# Minibinder variants against cytochrome c from an Acidobacteriota bacterium

Target sequence: MRVPSVVFMVMLLTAGPARAQEPQVFGDLAEVMRGILFPNSNILFDAQTNNPDDPVEAVEGDSTSERFANIYTGWEALENAAVALVESANLIELPRNCELNEEEAGRIGAPAPVEREDWQQYVAGLRAAGQRAYEWAQARVYDDFDVILMTGDVAEACSNCHGVYRDSYTDPPTPRCTPPAED

Starting binder sequence: KRDIKAQLIRFAEKLLANPDFTEEQHALFQRALDYLKNNDLDPMQVADPEFRELLRRVKDEAGDVEPSDV

Co-folded model of the target and the binder:
């Protein structure tokens, strides 16, 4: 009996192909939007009025955030904000629960419909806008045209998805992440 | 504090005053100037793809002429 051969065959059978772990969803869609996309988009939009070659210093204070307010400023802050947009596209590709409005008590939040073609197109648009913002920030060249083109690309990417999947003020309100009617 | 709308308006006016551009180029620059005068440049307005296309074309056609601050 060849024990080494049996152990080798068992090890080959137990080392299946699914070695990589699937990405885990931690936060819901609203938390990703509010915690990551919203503040970083605002950093990019501020470049229209604040030239990163001469960054405006925040007033320092006693809290931790206030003590460190001026560590990462100017072009580096814009580059970091663009990275946050690109990485957030990866986060919203995953089927995160959408927050339901509070008036639908007892409903469990539905996962974002990430398998839909239009969802995938909006995510690709966000990724592309973030990548263009990153390239713009990396160039370290401030031009009035380019900053408007960059911020407009970001704003359009947000608006395209929000125009379909953000909650509505209709009566009754449409919950977040509700796919368009088929017809 | 930057006034990017006023700077772009002055740049479009500089391009329109330059006789070396063709009549077609001046028509493009005039459309951009008219848009800038009639619209604000907040994030919702700059999301307009028509506006961004006008600006991109103006930049491309303007070539080496650069904006200047006043």
């Amino acid at each position: 009996m060849r024990v080494p051969s049996v152990v080798f065959m068992v090890m080959l059978l137990t080392a299946g192909p699914a070695r990589a772990q699937e990405p885990q969803v931690f936060g819901d869609l609203a938390e990703v939007m509010r915690g990551i996309l919203f503040p970083n988009s605002n950093i990019l939009f501020d470049a229209q009025t604040n030239n990163p070659d001469d960054p405006v210093e925040a007033v320092e204070g006693d809290s931790t955030s206030e003590r460190f307010a001026n560590i990462y400023t100017g072009w580096e802050a814009l580059e970091n904000a663009a990275v946050a947009l690109v990485e957030s596209a990866n986060l919203i590709e995953l089927p995160r629960n959408c927050e339901l409005n509070e008036e639908e008590a007892g409903r469990i939040g539905a996962p974002a419909p990430v398998e839909r073609e239009d969802w995938q197109q909006y995510v690709a648009g966000l990724r592309a806008a973030g990548q263009r913002a990153y390239e713009w920030a990396q160039a370290r060249v401030y031009d009035d045209f380019d900053v408007i083109l960059m911020t407009g690309d970001v704003a359009e990417a947000c608006s395209n998805c929000h125009g379909v999947y953000r909650d509505s003020y209709t009566d009754p309100p449409t919950p977040r992440c509700t796919p368009p009617a088929e017809d | 504090k930057r006034d990017i709308k006023a700077q772009l308006i002055r740049f479009a006016e500089k391009l329109l005053a330059n006789p070396d551009f063709t009549e077609e180029q001046h028509a493009l620059f005039q459309r951009a100037l008219d848009y800038l005068k009639n619209n604000d440049l907040d994030p919702m307005q700059v999301a307009d793809p028509e506006f961004r296309e006008l600006l991109r074309r103006v930049k491309d056609e303007a070539g080496d002429v650069e904006p200047s601050d006043v």

All structures and binding outcomes below were predicted computationally, not measured.

## The binder's N-terminal region and helix 3

The first mutant carried p.Gln7His in binder helix 1, an edit predicted to help binding. The starting design could not be placed reliably on the target, whereas the mutant docked with His7 grazing target Asp144. So light a contact did not fully explain the gain. This mutant became the best design so far.

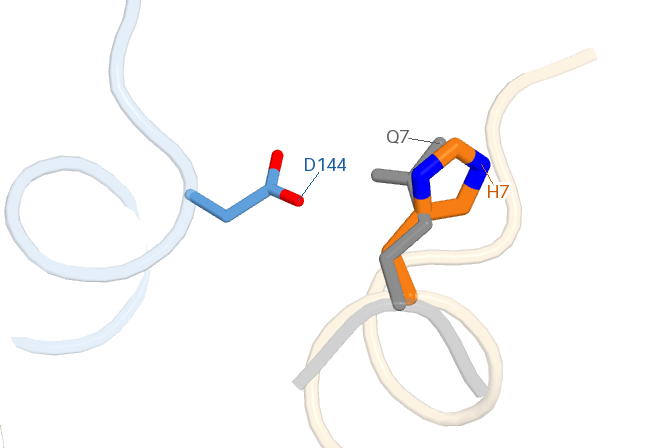
Close-up of p.Gln7His with target Asp144; in the close-ups, old side chains are gray, new ones orange and target residues blue. Here and below, any dashes link polar atoms that lie close in one sampled model; the discussion ignores those that don't recur across predictions.

For p.Arg2His, p.Ala47Gly and p.Glu66Thr together, the predicted outcome was a gain of affinity. In the N-terminal loop, His2 retained the backbone hydrogen bond to target Thr49 and the packing against Thr49 and Tyr142, but exchanged a salt bridge to Asp144 for a hydrogen bond. In helix 3, Ala47 had rested on target Ala155 and Glu156; Gly47 only skimmed these and Gly152. Loop position 66 made no lasting contact either way. Binder Ile4, Arg52 and Pro67 gained contacts with target Val147, Asp153 and Phe145, respectively. No edit could be credited alone, and all three were retained.

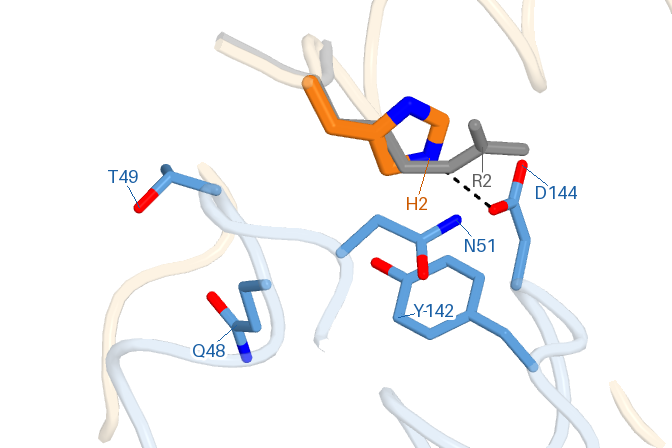
Close-up of p.Arg2His with target Gln48, Thr49, Asn51, Tyr142 and Asp144.

According to the model, p.His2Phe, p.Leu8Tyr, p.Gly47Ser and p.Leu55Ala together greatly diminished binding. No dependable pose remained. Leu8 in helix 1 had packed against target Asp144 and Phe145, and Leu55 in helix 4 against Phe145 and Ile148. Enlarging one leucine and truncating the other may have spoiled this hydrophobic fit, although Phe2 also lacked histidine's hydrogen-bonding ring and Ser47 added bulk near the target. The set was discarded.

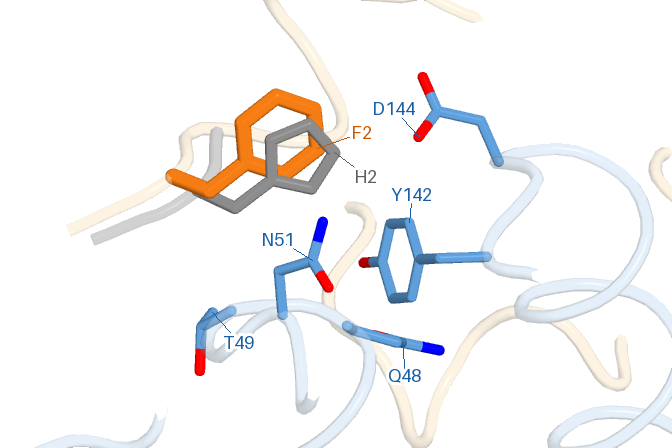
Close-up of p.His2Phe, overlaid on the earlier design's pose, with target Gln48, Thr49, Asn51, Tyr142 and Asp144.

With p.Lys1Arg at the N-terminus, the predicted complex was about as tight as with the best design so far. Both positively charged residues merely brushed target Thr49, consistent with a peripheral position. Lys1 stayed.

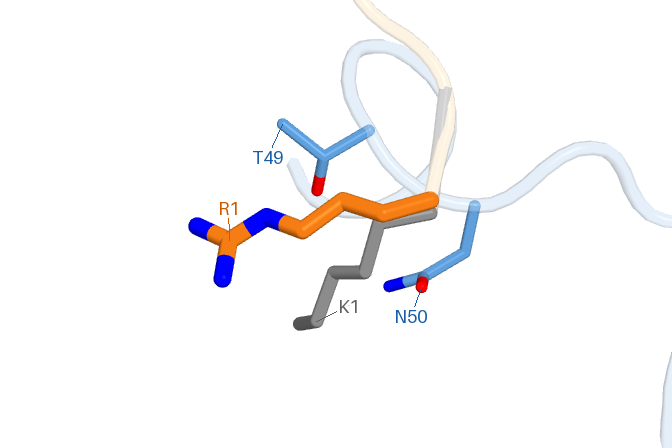
Close-up of p.Lys1Arg with target Thr49 and Asn50.

## The helical face opposite target Phe45 and Phe145

The helix 3 edit p.Val46Leu appeared to hurt predicted binding. Val46 had fitted against target Ile148 and Gly152, whereas Leu46 made only glancing contact with these and Gln48. Glycine lets a partner approach the helix backbone closely, which may have suited the shorter valine. The edit was dropped.

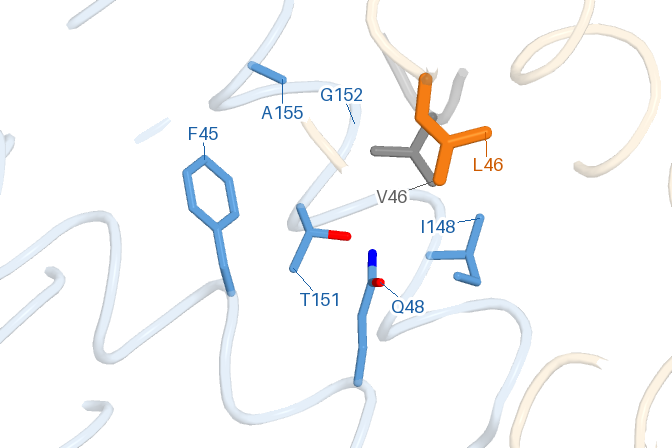
Close-up of p.Val46Leu with target Phe45, Gln48, Ile148, Thr151, Gly152 and Ala155.

The mutant combining p.Phe11Arg, p.Arg52Ala and p.Lys59Arg showed a large predicted loss of affinity. It had no credible docked position. Phe11 in helix 1 had lain against target Phe145. In helix 4, Arg52 had packed on target Leu149 and Gly152, hydrogen-bonded to the latter's backbone, and formed salt bridges with Asp153 and Glu156; Lys59 had paired with Asp143 and Asp146 while leaning on Phe145. Placing a charge in a hydrophobic patch and removing one beside acidic residues were both plausible causes. None of the edits was kept.

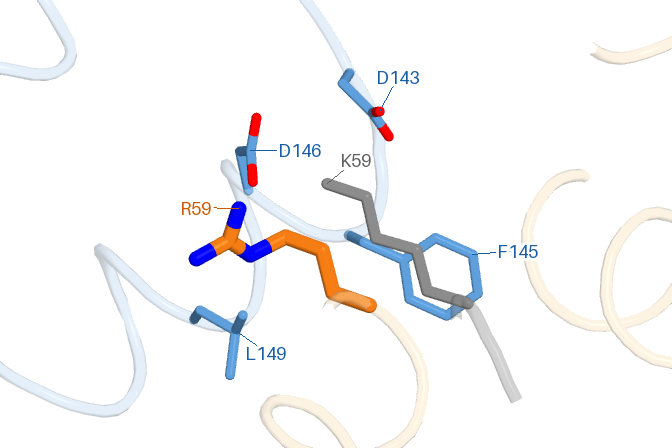
Close-up of p.Lys59Arg with target Asp143, Phe145, Asp146 and Leu149.

The model indicated that p.Pro43Leu, in helix 3, likely enhanced binding. Proline had packed against target Phe45 alone; leucine also reached Ala155, and binder Leu41 gained a backbone hydrogen bond to target Gln48. The longer nonpolar side chain probably covered the surface between Phe45 and Ala155 more fully. The edit was carried forward.

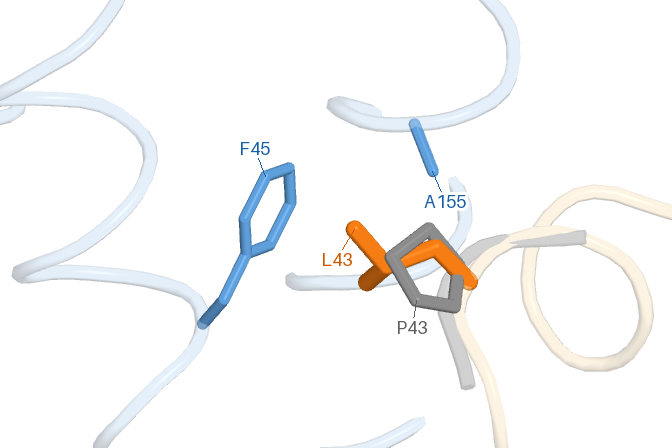
Close-up of p.Pro43Leu with target Phe45 and Ala155.

## The interface margins and supporting scaffold

The complex bearing p.Ala12Val, p.His26Lys, p.Asn38Ala and p.Met44Ala was predicted to be tighter than with the best design so far. These positions, spread over helices 1 to 3, had no persistent target contact before or after, so contacts did not explain the result. An effect on the binder's own fold was possible. All four edits were retained.

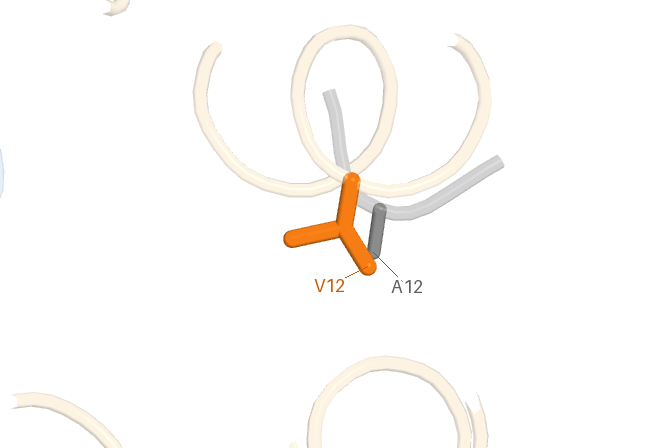
Close-up of p.Ala12Val, with no target residue near enough to be drawn.

Together, p.His2Tyr, p.Glu23Asp, p.Tyr35Phe and p.Phe51Val seemed to hurt predicted binding severely. Tyr2 preserved the histidine's contacts and added target Asn51, while positions 23 and 35 in helix 2 stayed clear of the target. In helix 4, Val51 lost the faint contact of Phe51 with target Ile148. Binder Leu41 and Arg52 gained packing against target Ile148 and Glu156, respectively. These small changes poorly explained the loss, and the mutant was set aside.

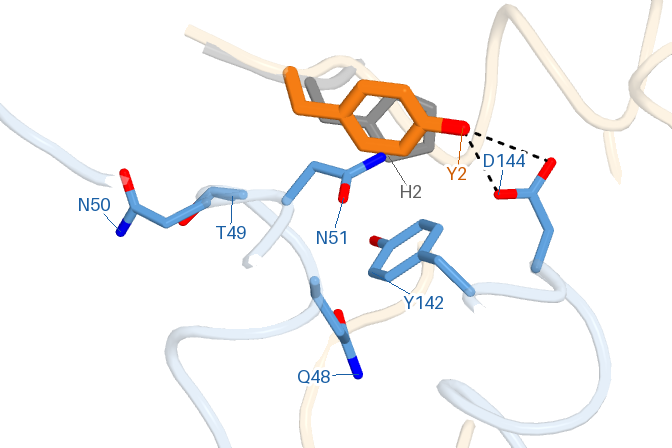
Close-up of p.His2Tyr with target Gln48, Thr49, Asn50, Asn51, Tyr142 and Asp144.

Tested alone, p.Phe51Val gave a large predicted loss of affinity. The binder no longer docked reliably, so this edit could have accounted for the preceding result. Because Phe51 only grazed target Ile148, its ring may have mattered chiefly in supporting the binder's helices. Phenylalanine was kept.

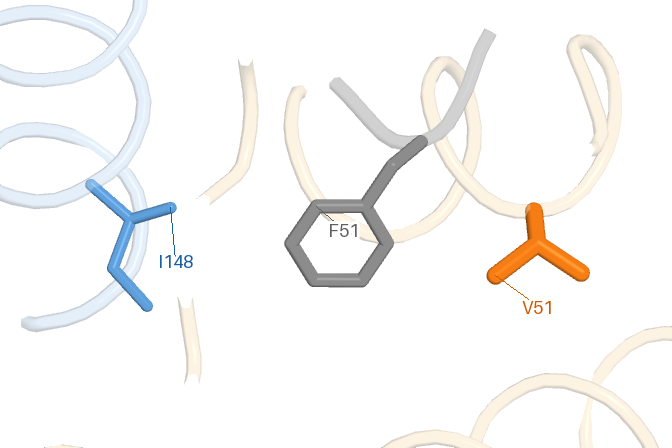
Close-up of p.Phe51Val, overlaid on the earlier design's pose, with target Ile148.

By the model's account, p.Gly47Pro, p.Pro49Ser and p.Pro67Ala together sharply diminished binding. No trustworthy pose emerged. Gly47 had skimmed the target helix, Pro49 in helix 4 had rested on target Glu156, and Pro67 in the C-terminal loop had covered Asp144 and Phe145. Proline might have distorted helix 3, or alanine might have covered Phe145 less well, but the effects were not separable. The edits were dropped.

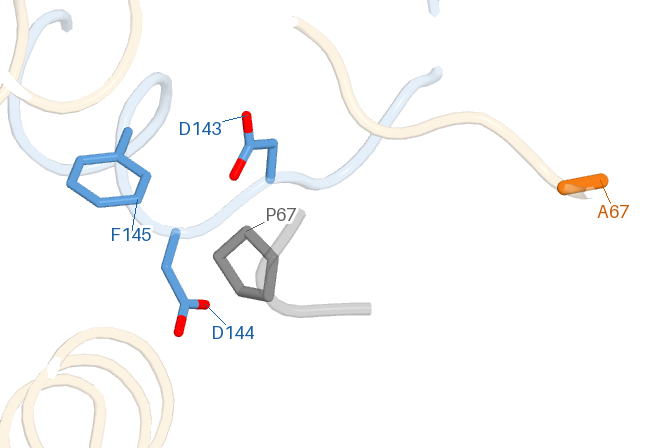
Close-up of p.Pro67Ala, overlaid on the earlier design's pose, with target Asp143, Asp144 and Phe145.

The modelled complex with p.Phe21Tyr, p.Glu23Asp, p.Gln45Val and p.Asp60Glu was likely tighter than with the best design so far. The positions lay in a loop and helices 2, 3 and 4, respectively, and none engaged the target consistently in either form, leaving the gain unexplained. All four were adopted, including the Asp23 previously tried alongside Val51.

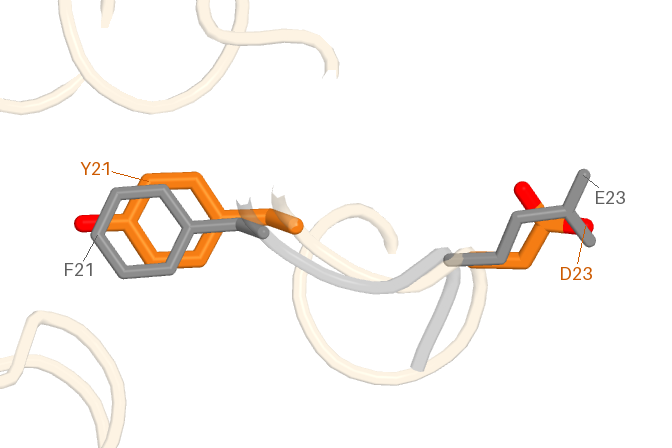
Close-up of p.Phe21Tyr and p.Glu23Asp, with no target residue near enough to be drawn.

## Contacts along the target helix from Asp144 to Glu156

In helix 1, p.Ile4Trp appeared to damage predicted binding badly. Ile4 had nestled against target Gln48, Asp144 and Ile148. Tryptophan lost Asp144, and binder Val46 lost its packing on target Ile148 and Gly152, although Arg52 regained a salt bridge to Asp153. The bulky ring may have shifted the binder out of its close fit. Ile4 was retained.

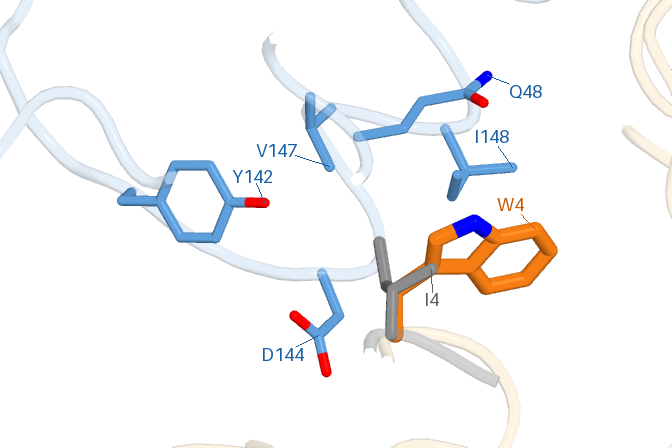
Close-up of p.Ile4Trp with target Gln48, Tyr142, Asp144, Val147 and Ile148.

For p.Pro49Thr in helix 4, the prediction was essentially unchanged affinity. Packing against target Glu156 gave way to a hydrogen bond with it, and binder Arg52 gained a salt bridge to target Asp153. The new polar contacts may simply have offset the lost packing. Pro49 stayed.

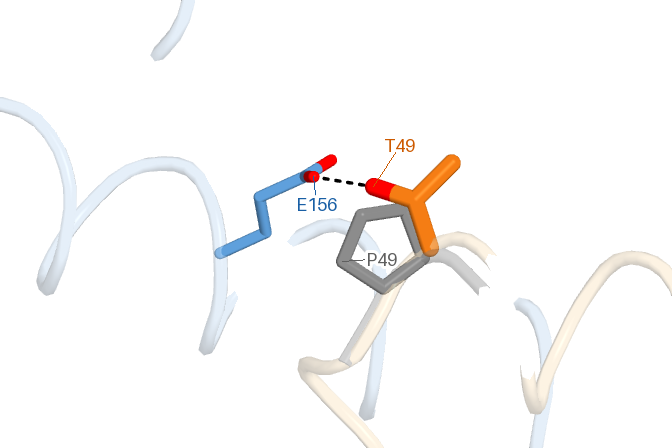
Close-up of p.Pro49Thr with target Glu156.

The model suggested that p.Phe11Leu greatly diminished binding. Where phenylalanine had packed against target Phe145, leucine scarcely reached it or Asp144, and binder Pro67 lost contact with both. New contacts from binder Ile4 to target Val147 and from Arg52 to Asp153 did not compensate. The aromatic ring probably both covered Phe145 and helped seat the C-terminal loop. The edit was rejected.

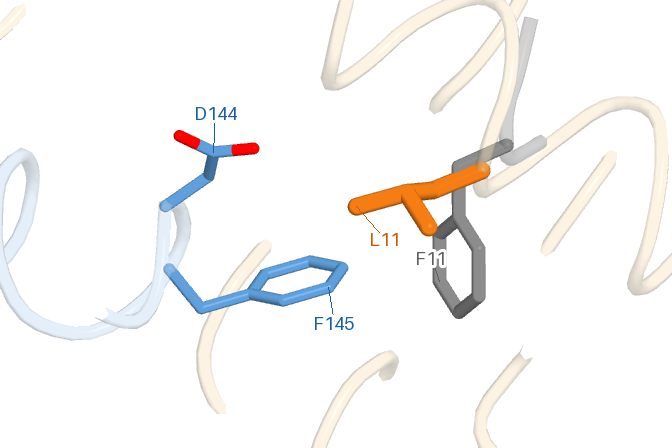
Close-up of p.Phe11Leu with target Asp144 and Phe145.

The complex bearing p.Arg52His was predicted to be looser than with the best design so far. Histidine still packed on target Leu149 and Gly152, and hydrogen-bonded to the Leu149 backbone and Asp153, but lost arginine's packing and salt bridge with Glu156. A shorter, mostly neutral side chain apparently suited this acidic patch less well. Arg52 was kept.

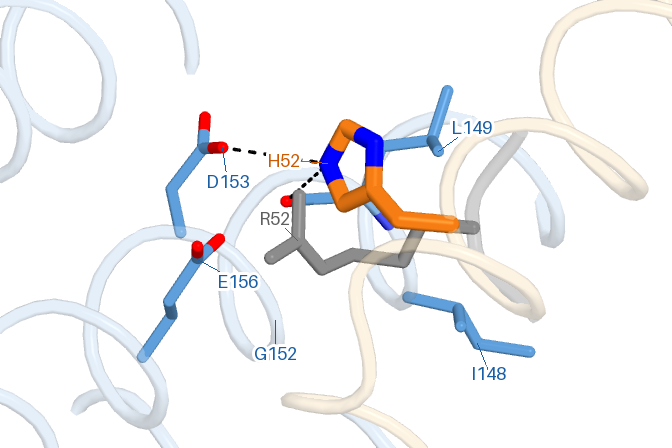
Close-up of p.Arg52His with target Ile148, Leu149, Gly152, Asp153 and Glu156.

Combining p.Phe11Met, p.Arg52Val and p.Pro67Tyr seemed to hurt predicted binding considerably. Met11 packed against target Asp144 and Phe145, Val52 retained only Gly152, and Tyr67 kept Phe145 but lost Asp144. Binder Ile4 gained contact with target Val147, and Leu8 and Phe51 with Ile148. Losing both the ring at position 11 and the charge at 52 fitted the single-edit results, although neither could be blamed alone. The set was discarded.

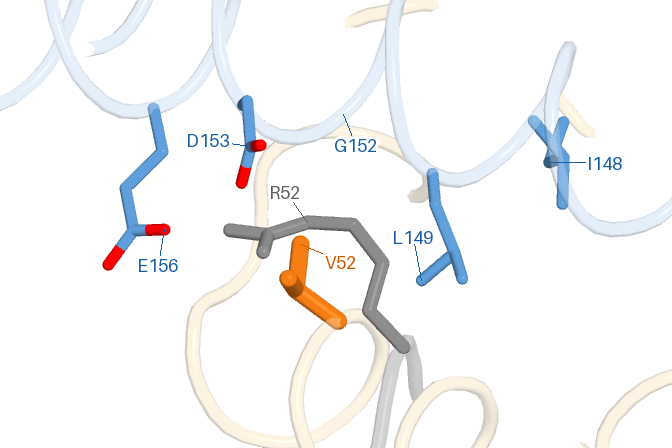
Close-up of p.Arg52Val with target Ile148, Leu149, Gly152, Asp153 and Glu156.

For p.Leu8Ile, p.Leu41Val, p.Leu55Thr and p.Lys59Phe together, the predicted outcome was a large loss of affinity. The mutant lacked a reliable pose. Leu8 and Leu55 had flanked target Phe145, and loop residue Leu41 had hydrogen-bonded through its backbone to Gln48. All three became β-branched residues, which pack differently, while Phe59 could not replace lysine's salt bridges to target Asp143 and Asp146. Individual contributions were unresolved, and no edit was kept.

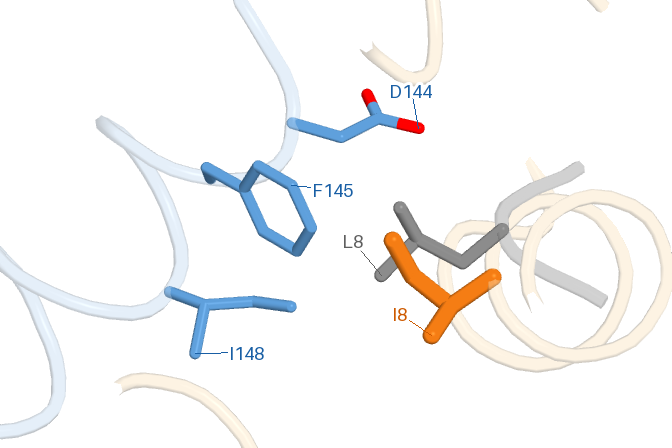
Close-up of p.Leu8Ile with target Asp144, Phe145 and Ile148.

## The resulting interface

The best design overall was the mutant that added p.Phe21Tyr, p.Glu23Asp, p.Gln45Val and p.Asp60Glu to the earlier retained edits. It had a confidently modelled interface and far better predicted binding than the start.

Final binder sequence: KHDIKAHLIRFVEKLLANPDYTDEQKALFQRALDYLKANDLDLAVVGDPEFRELLRRVKEEAGDVTPSDV

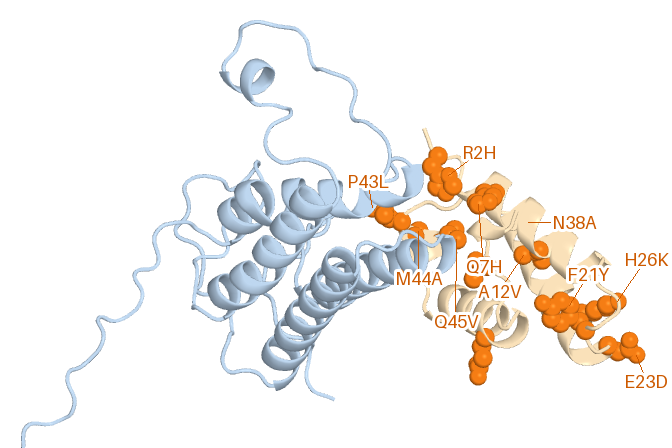
The whole final complex, with the target pale blue, the binder pale orange and side chains differing from the start as orange spheres.

The predictions favored a closely fitted nonpolar surface around target Phe145 and Ile148. Binder Leu8, Phe11, Leu55, Val58 and Pro67 surrounded Phe145, with an aromatic ring preferred at position 11. Ile148 was best met by compact side chains at positions 4 and 46, supported by Phe51, while Leu43 spanned target Phe45 and Ala155.

Around this core, the favored design matched target acids with long, positive side chains: Arg52 with Glu156, and Lys59 with Asp143 and Asp146, though lysine was never tested alone. His2 and His7 hydrogen-bonded to target Asp144, and backbone hydrogen bonds linked binder positions 2 and 41 to target Thr49 and Gln48. Positions 1 and 49 tolerated the single edits tried. The predictions argued against enlarging Ile4 or Val46, shrinking Phe11 or Phe51, and giving up the charge of Arg52.